Interviewer: A glutamine sits among leucines and an isoleucine on the strands of our target, N-acetylglutamate synthase from Bacteroidota, possibly just one domain of it.

The target sequence is: MNLDQKKFVTSENKNGLSSDETYFQYFQEGTTITGKYKGGSIVKGLIIGKQIEDTNKIELLYQCLTTNGELKAGKSKGIIEKLPNGKLKLKFDWNWLNGDLSGGKSEYIEID

The starting minibinder, 63 residues long, is: SFESPFGDDDDGEFTDEELEEMARFMIENAERMKESGQIEPEAAEEFMRLAREILEPVLRRMQ

The two are predicted to dock like this:
Amino acid sequence: MNLDQKKFVTSENKNGLSSDETYFQYFQEGTTITGKYKGGSIVKGLIIGKQIEDTNKIELLYQCLTTNGELKAGKSKGIIEKLPNGKLKLKFDWNWLNGDLSGGKSEYIEID
Amino acid sequence: SFESPFGDDDDGEFTDEELEEMARFMIENAERMKESGQIEPEAAEEFMRLAREILEPVLRRMQ
């Protein structure tokens, strides 16, 4: 499975900053993942990451500017799932590296 | 669903050069956050190490 040129929205993110108004776009070449996001409490976010070769596992690093002016850095580990309709779902364990150092679980579904 | 957050046009593909630029930008931000006390030094160093690890295959392709 490959994230190249795919777009996602948040379907579940208790205690996180992303919401169903936050849009994600990913790009992928080989195992190298990049992306960007915005919306909701996120003014602008940048993502780099990797897919673990021969698996559905991904690891992401991200940085974002929030609507209250805070710069945040975080990381996620997760998996890519294929839904019955052929779209992808992303499931993560995430955590912030600054601020309150909170973490949680999140899910994202492919749109378009 | 309000307005699209992306322009939808030339935001398509990242070149290897753009990927390197983006990763280095994020590394520099992590370093600045460390220097300003926003991130614990160990966490910032781990972020930068992982970012360089992700960038490594990109740099190899560019050689």

How does the binder meet that glutamine?

Designer: It is the target's Q63, and it hydrogen bonds to the binder's N29 and the backbone of M26. Two binder helices cover the surrounding strands, and an N-terminal loop reaches toward the target's Q25 and F27. Every structure and binding outcome here comes from computer models, with nothing measured.

Interviewer: Each step alters the incumbent, the best binder so far. Which way does I to V at position 54 shift affinity?

Designer: Upward, the prediction says, so this becomes the incumbent. In the second helix, I54 lies against the target's I48, G49 and L61, while the shorter valine meets T34. The binder's E46 also reaches the target's L61, so a smaller side chain may let the helix settle differently.

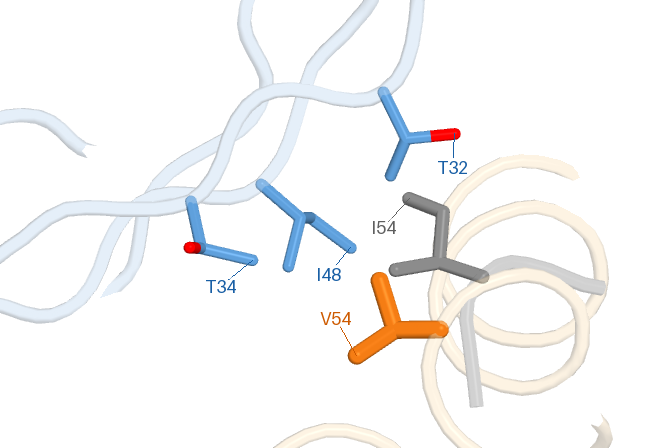
I to V at position 54 near the target's T32, T34 and I48, with the old binder laid onto the new pose, the old side chain gray, the new one orange and target residues blue. In every panel, a dashed line is a polar contact in that particular model; the discussion ignores those that don't recur across predictions.

Interviewer: What effect does M to F at position 26 have?

Designer: A strongly unfavourable one in the model, and the incumbent stays. From the first helix, M26 nestles among the target's L46, I48, Y62 and Q63. The variant cannot be placed reliably, so I can only infer that a rigid ring fits poorly where a flexible chain lay.

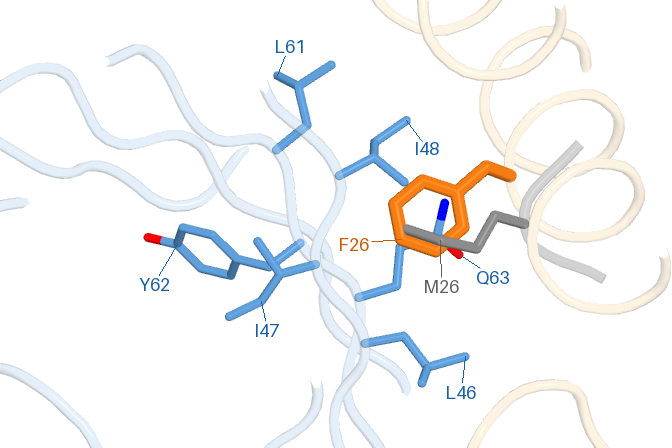
M to F at position 26, with the target's L46, I48, L61, Y62 and Q63.

Interviewer: What is the outcome of E to G at position 13?

Designer: Impaired binding is predicted, so we keep the incumbent. This loop glutamate rests on the target's F27, and glycine only grazes that ring. Removing a negative charge near the target's D4 ought to help, but lost packing and a floppier loop probably outweigh it.

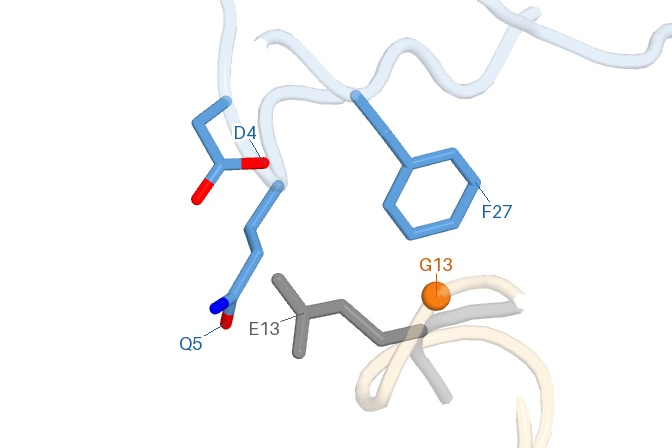
E to G at position 13, with the target's D4, Q5 and F27.

Interviewer: Would F to L at position 47 leave binding unaffected?

Designer: No, predicted binding drops sharply, and the swap is discarded. From the second helix, F47 spans the target's L61, Y62, Q63, A73 and L97. No dependable arrangement emerges with leucine, which is hydrophobic too but perhaps too small to cover that patch.

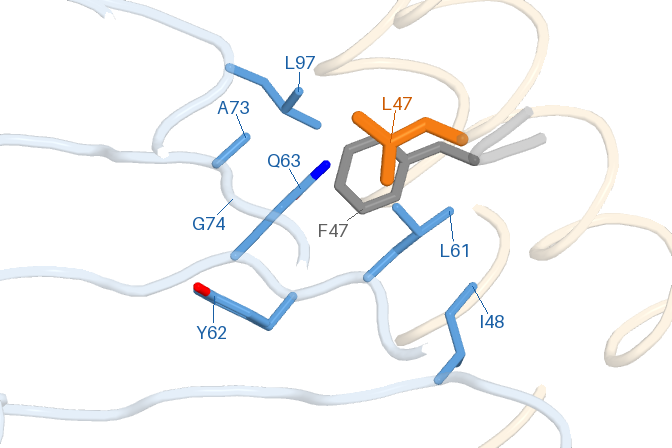
F to L at position 47, with the target's L61, Y62, Q63, A73 and L97.

Interviewer: With N to R at position 29, how does the variant compare with the incumbent?

Designer: It is expected to bind far more weakly, so it goes no further. N29, in the first helix, hydrogen bonds to the target's Q63 and touches L71. The variant's placement is uncertain, but a long, charged arginine seems a poor substitute for a short amide there.

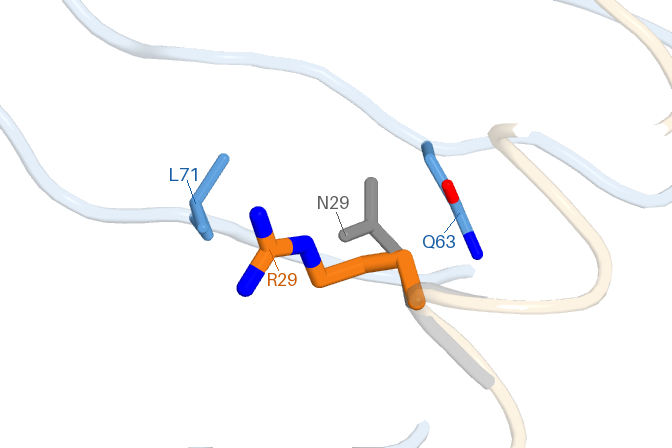
N to R at position 29, with the target's Q63 and L71.

Interviewer: Do D to N at position 11, M to E at position 26 and F to L at position 47 together reduce binding?

Designer: Yes, greatly, by prediction, and none is kept. The model finds no convincing complex. Asparagine cannot make the loop's salt bridge from D11 to the target's K7, and glutamate brings charge to the greasy patch at L46 and I48. The leucine swap already does badly alone, so the others' share is unknown.

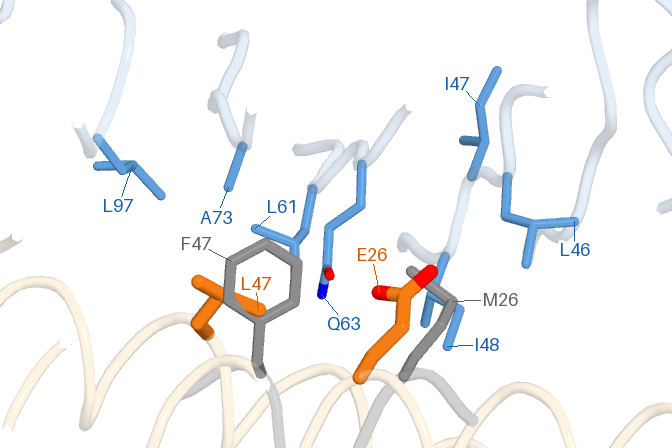
M to E at position 26 and F to L at position 47, with the target's L46, I48, L61, Q63 and L97.

Interviewer: Where does affinity go with D to T at position 11, M to E at position 26 and E to D at position 46?

Designer: Steeply downward in the prediction, leaving the incumbent in place. The binder's E46, in the second helix, pairs with the target's K75, and aspartate has less reach. Threonine removes the charge that pairs with K7. I suspect the cost of burying glutamate at 26, but there is no trustworthy structure and no swap is isolated.

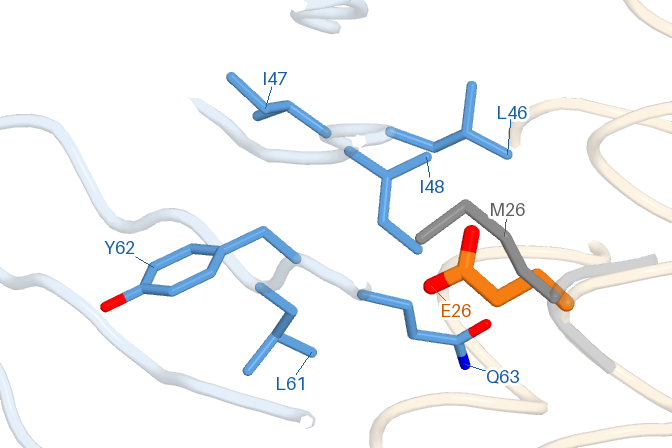
M to E at position 26, laid onto the earlier design's pose, with the target's L46, I48, Y62 and Q63.

Interviewer: How would you characterise A to F at position 51?

Designer: As very unfavourable for computed binding, so alanine stays. It sits in the second helix, just brushing the target's I48. The variant has no well-defined position on the target, plausibly because a ring needs more room than that gap offers.

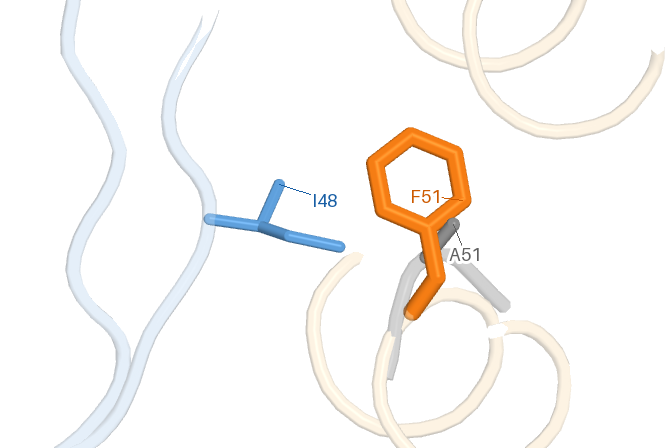
A to F at position 51, laid onto the earlier design's pose, with the target's I48.

Interviewer: What comes of F to P at position 14?

Designer: Improved binding is predicted, and this is the new incumbent. In the loop, F14 touches the target's F27, G35 and K36, while proline keeps only F27. Elsewhere, the binder's M22 gains the target's I47 and V54 gains G49. Proline restricts the backbone, which may steady the loop and repay the lost surface.

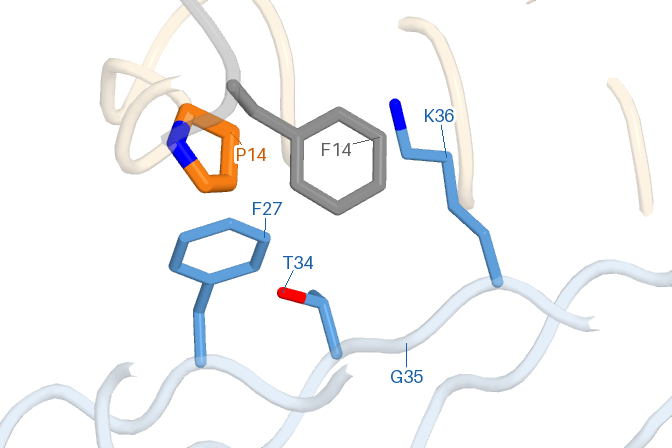
F to P at position 14, with the target's F27, T34, G35 and K36.

Interviewer: Is binding indifferent to P to F at position 5, G to A at position 7 and E to P at position 13?

Designer: No, modelled binding rises, and all three loop swaps carry forward. F5 reaches the target's L46, where proline had no lasting contact. A7 gives up glycine's faint touch on K36. P13 keeps the contact with F27 while removing a negative charge near the target's D4 and E29. Any of them could be responsible.

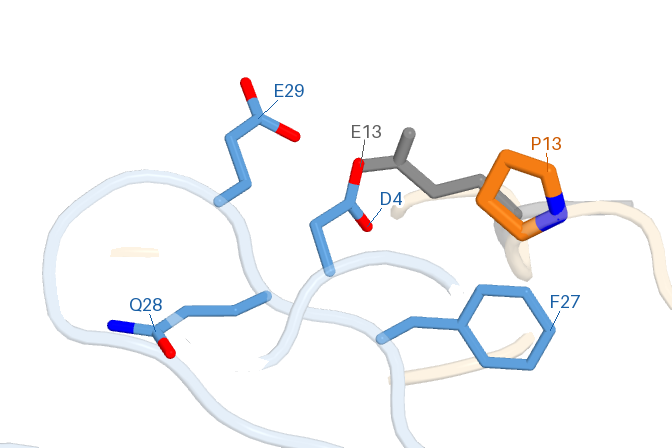
E to P at position 13, with the target's D4, F27, Q28 and E29.

Interviewer: How does A to M at position 30 compare with the incumbent?

Designer: It is predicted to bind about as well, and isn't adopted. This first-helix alanine skims the target's Q63. Methionine skims A73 as well, apparently finding room without gaining much grip.

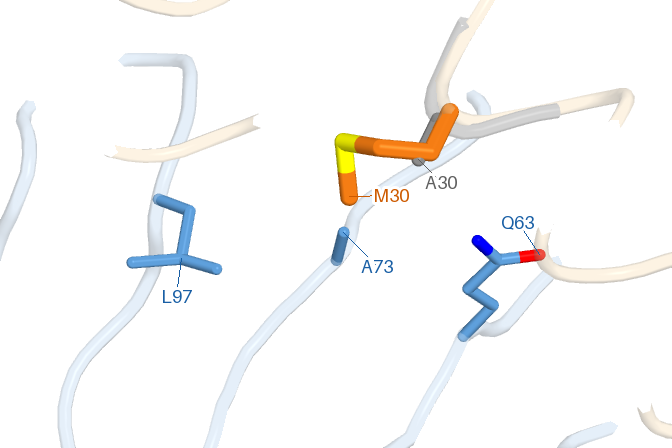
A to M at position 30, with the target's Q63, A73 and L97.

Interviewer: Does F to L at position 47 reduce binding in the present incumbent?

Designer: Yes, the predicted loss is again large, and phenylalanine stays. This time the model shows leucine holding the target's L61 and L97 but losing Q63. The binder's R61 also leaves the target's E29. That supports the idea that the ring's breadth matters.

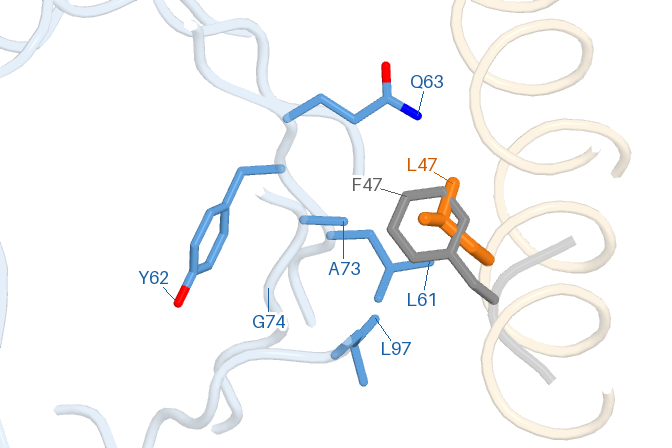
F to L at position 47, with the target's L61, Q63, A73 and L97.

Interviewer: In which direction does A to L at position 30 move affinity?

Designer: Far downward, as computed, so the incumbent holds. Leucine makes the same light contacts with the target's Q63 and A73 as methionine, so those don't explain the difference. The binder's M33 loses A73 and R61 loses E29, hinting that a branched chain nudges the helices where an unbranched one can bend away.

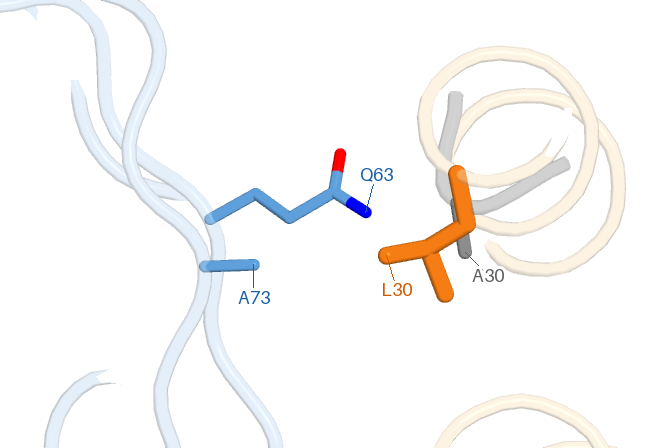
A to L at position 30, with the target's Q63 and A73.

Interviewer: What is the effect of D to Y at position 11?

Designer: Neutral for predicted binding, and we retain aspartate. By now D11 rests against the target's Q25, without its earlier salt bridge. Tyrosine trades that for a glancing touch on F27, suggesting that neither contact contributes much.

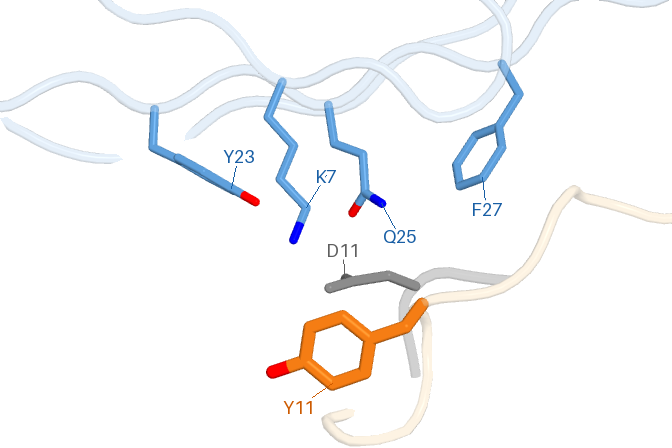
D to Y at position 11, with the target's K7, Y23, Q25 and F27.

Interviewer: What is the result of F to D at position 5?

Designer: Essentially unchanged binding is expected, so the incumbent stands. Aspartate lets go of the target's L46, and the binder's F6 loses K36, while its F2 picks up L65. The loop may compensate, and F5 looks dispensable despite arriving in an improved design.

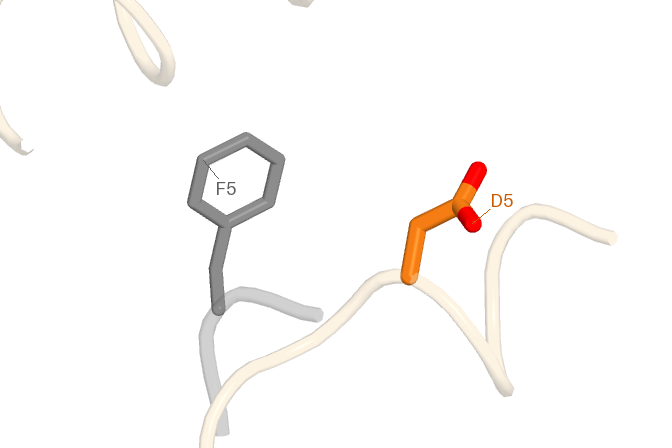
F to D at position 5, with the old binder laid onto the new pose and no target residue near enough to draw.

Interviewer: Would F to Q at position 6, M to L at position 22 and P to A at position 57 leave binding as it is?

Designer: Yes, roughly, in the prediction, and none is taken up. In the loop, Q6 gives up the ring's contacts with the target's K36 and L46 and only grazes K44. In the first helix, L22 keeps L46 and adds T34 and I48. Position 57, in the second helix, hardly meets T32 either way. Gains and losses may cancel, or each may be small.

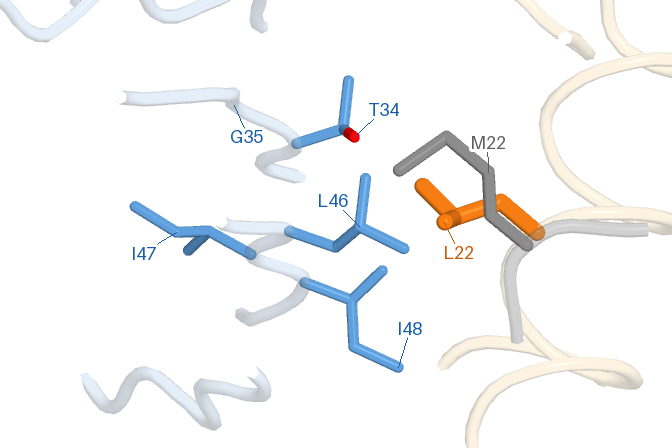
M to L at position 22, with the target's T34, G35, L46, I47 and I48.

Interviewer: How does the variant with E to K at position 3 measure up?

Designer: Its computed binding about matches the incumbent's, so it is set aside. Glutamate lightly touches the target's K44, while lysine lies against V43. Tolerating a charge reversal suggests this end of the loop makes no important ion pair.

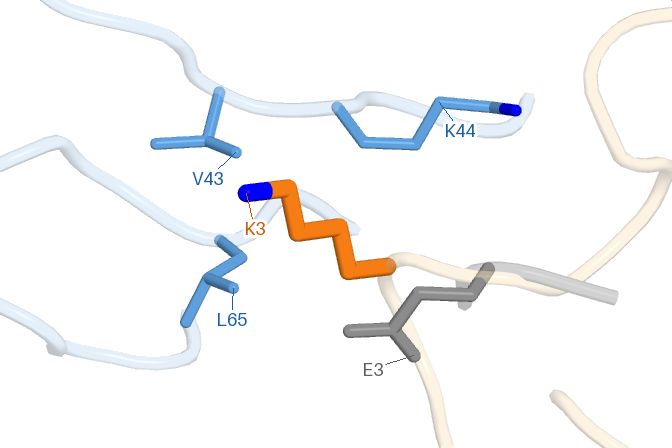
E to K at position 3, with the target's V43, K44 and L65.

Interviewer: Do F to Q at position 5, D to H at position 11 and F to M at position 47 weaken binding?

Designer: Yes, severely, according to the model, and they are dropped. Neither Q5 nor H11 keeps a stable hold on the target. M47 retains the target's L61 and Q63 but loses L97. Since positions 5 and 11 tolerate other swaps, losing the ring at 47 is the likeliest cause, though it isn't isolated here.

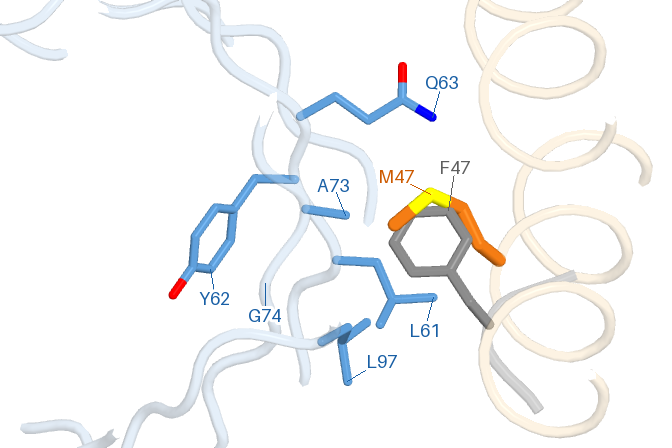
F to M at position 47, with the target's L61, Q63, A73 and L97.

Interviewer: Which design is best overall?

Designer: The incumbent, which carries F5, A7, P13, P14 and V54. It is predicted to bind far better than the start, with a confidently modelled interface.

Its sequence is: SFESFFADDDDGPPTDEELEEMARFMIENAERMKESGQIEPEAAEEFMRLAREVLEPVLRRMQ

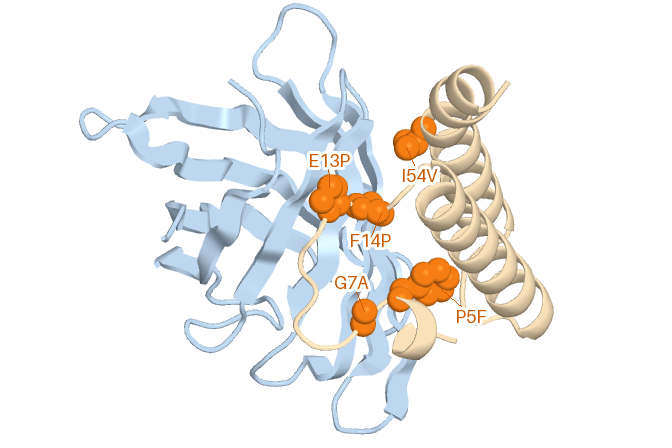
The whole final complex, with the target pale blue, the binder pale orange and side chains that differ from the start as orange spheres.

Interviewer: So what does this target want from a binder?

Designer: The predictions favour a close fit around the target's Q63. On the binder, that means flexible, hydrophobic methionine at 26 against L46 and I48, a short amide at 29 to hydrogen bond with Q63, and an aromatic ring at 47 bridging L61, Q63 and L97. They prefer valine to isoleucine at 54 and proline at 14 beside the target's F27. Proline also sits well at 13, though its own contribution is unresolved. Positions 3, 5 and 11 appear forgiving.

The models argue against a ring at 26 or 51, arginine at 29, leucine at 30 or 47, and glycine at 13. Charge at 26 is suspect too, although it only appears alongside other swaps.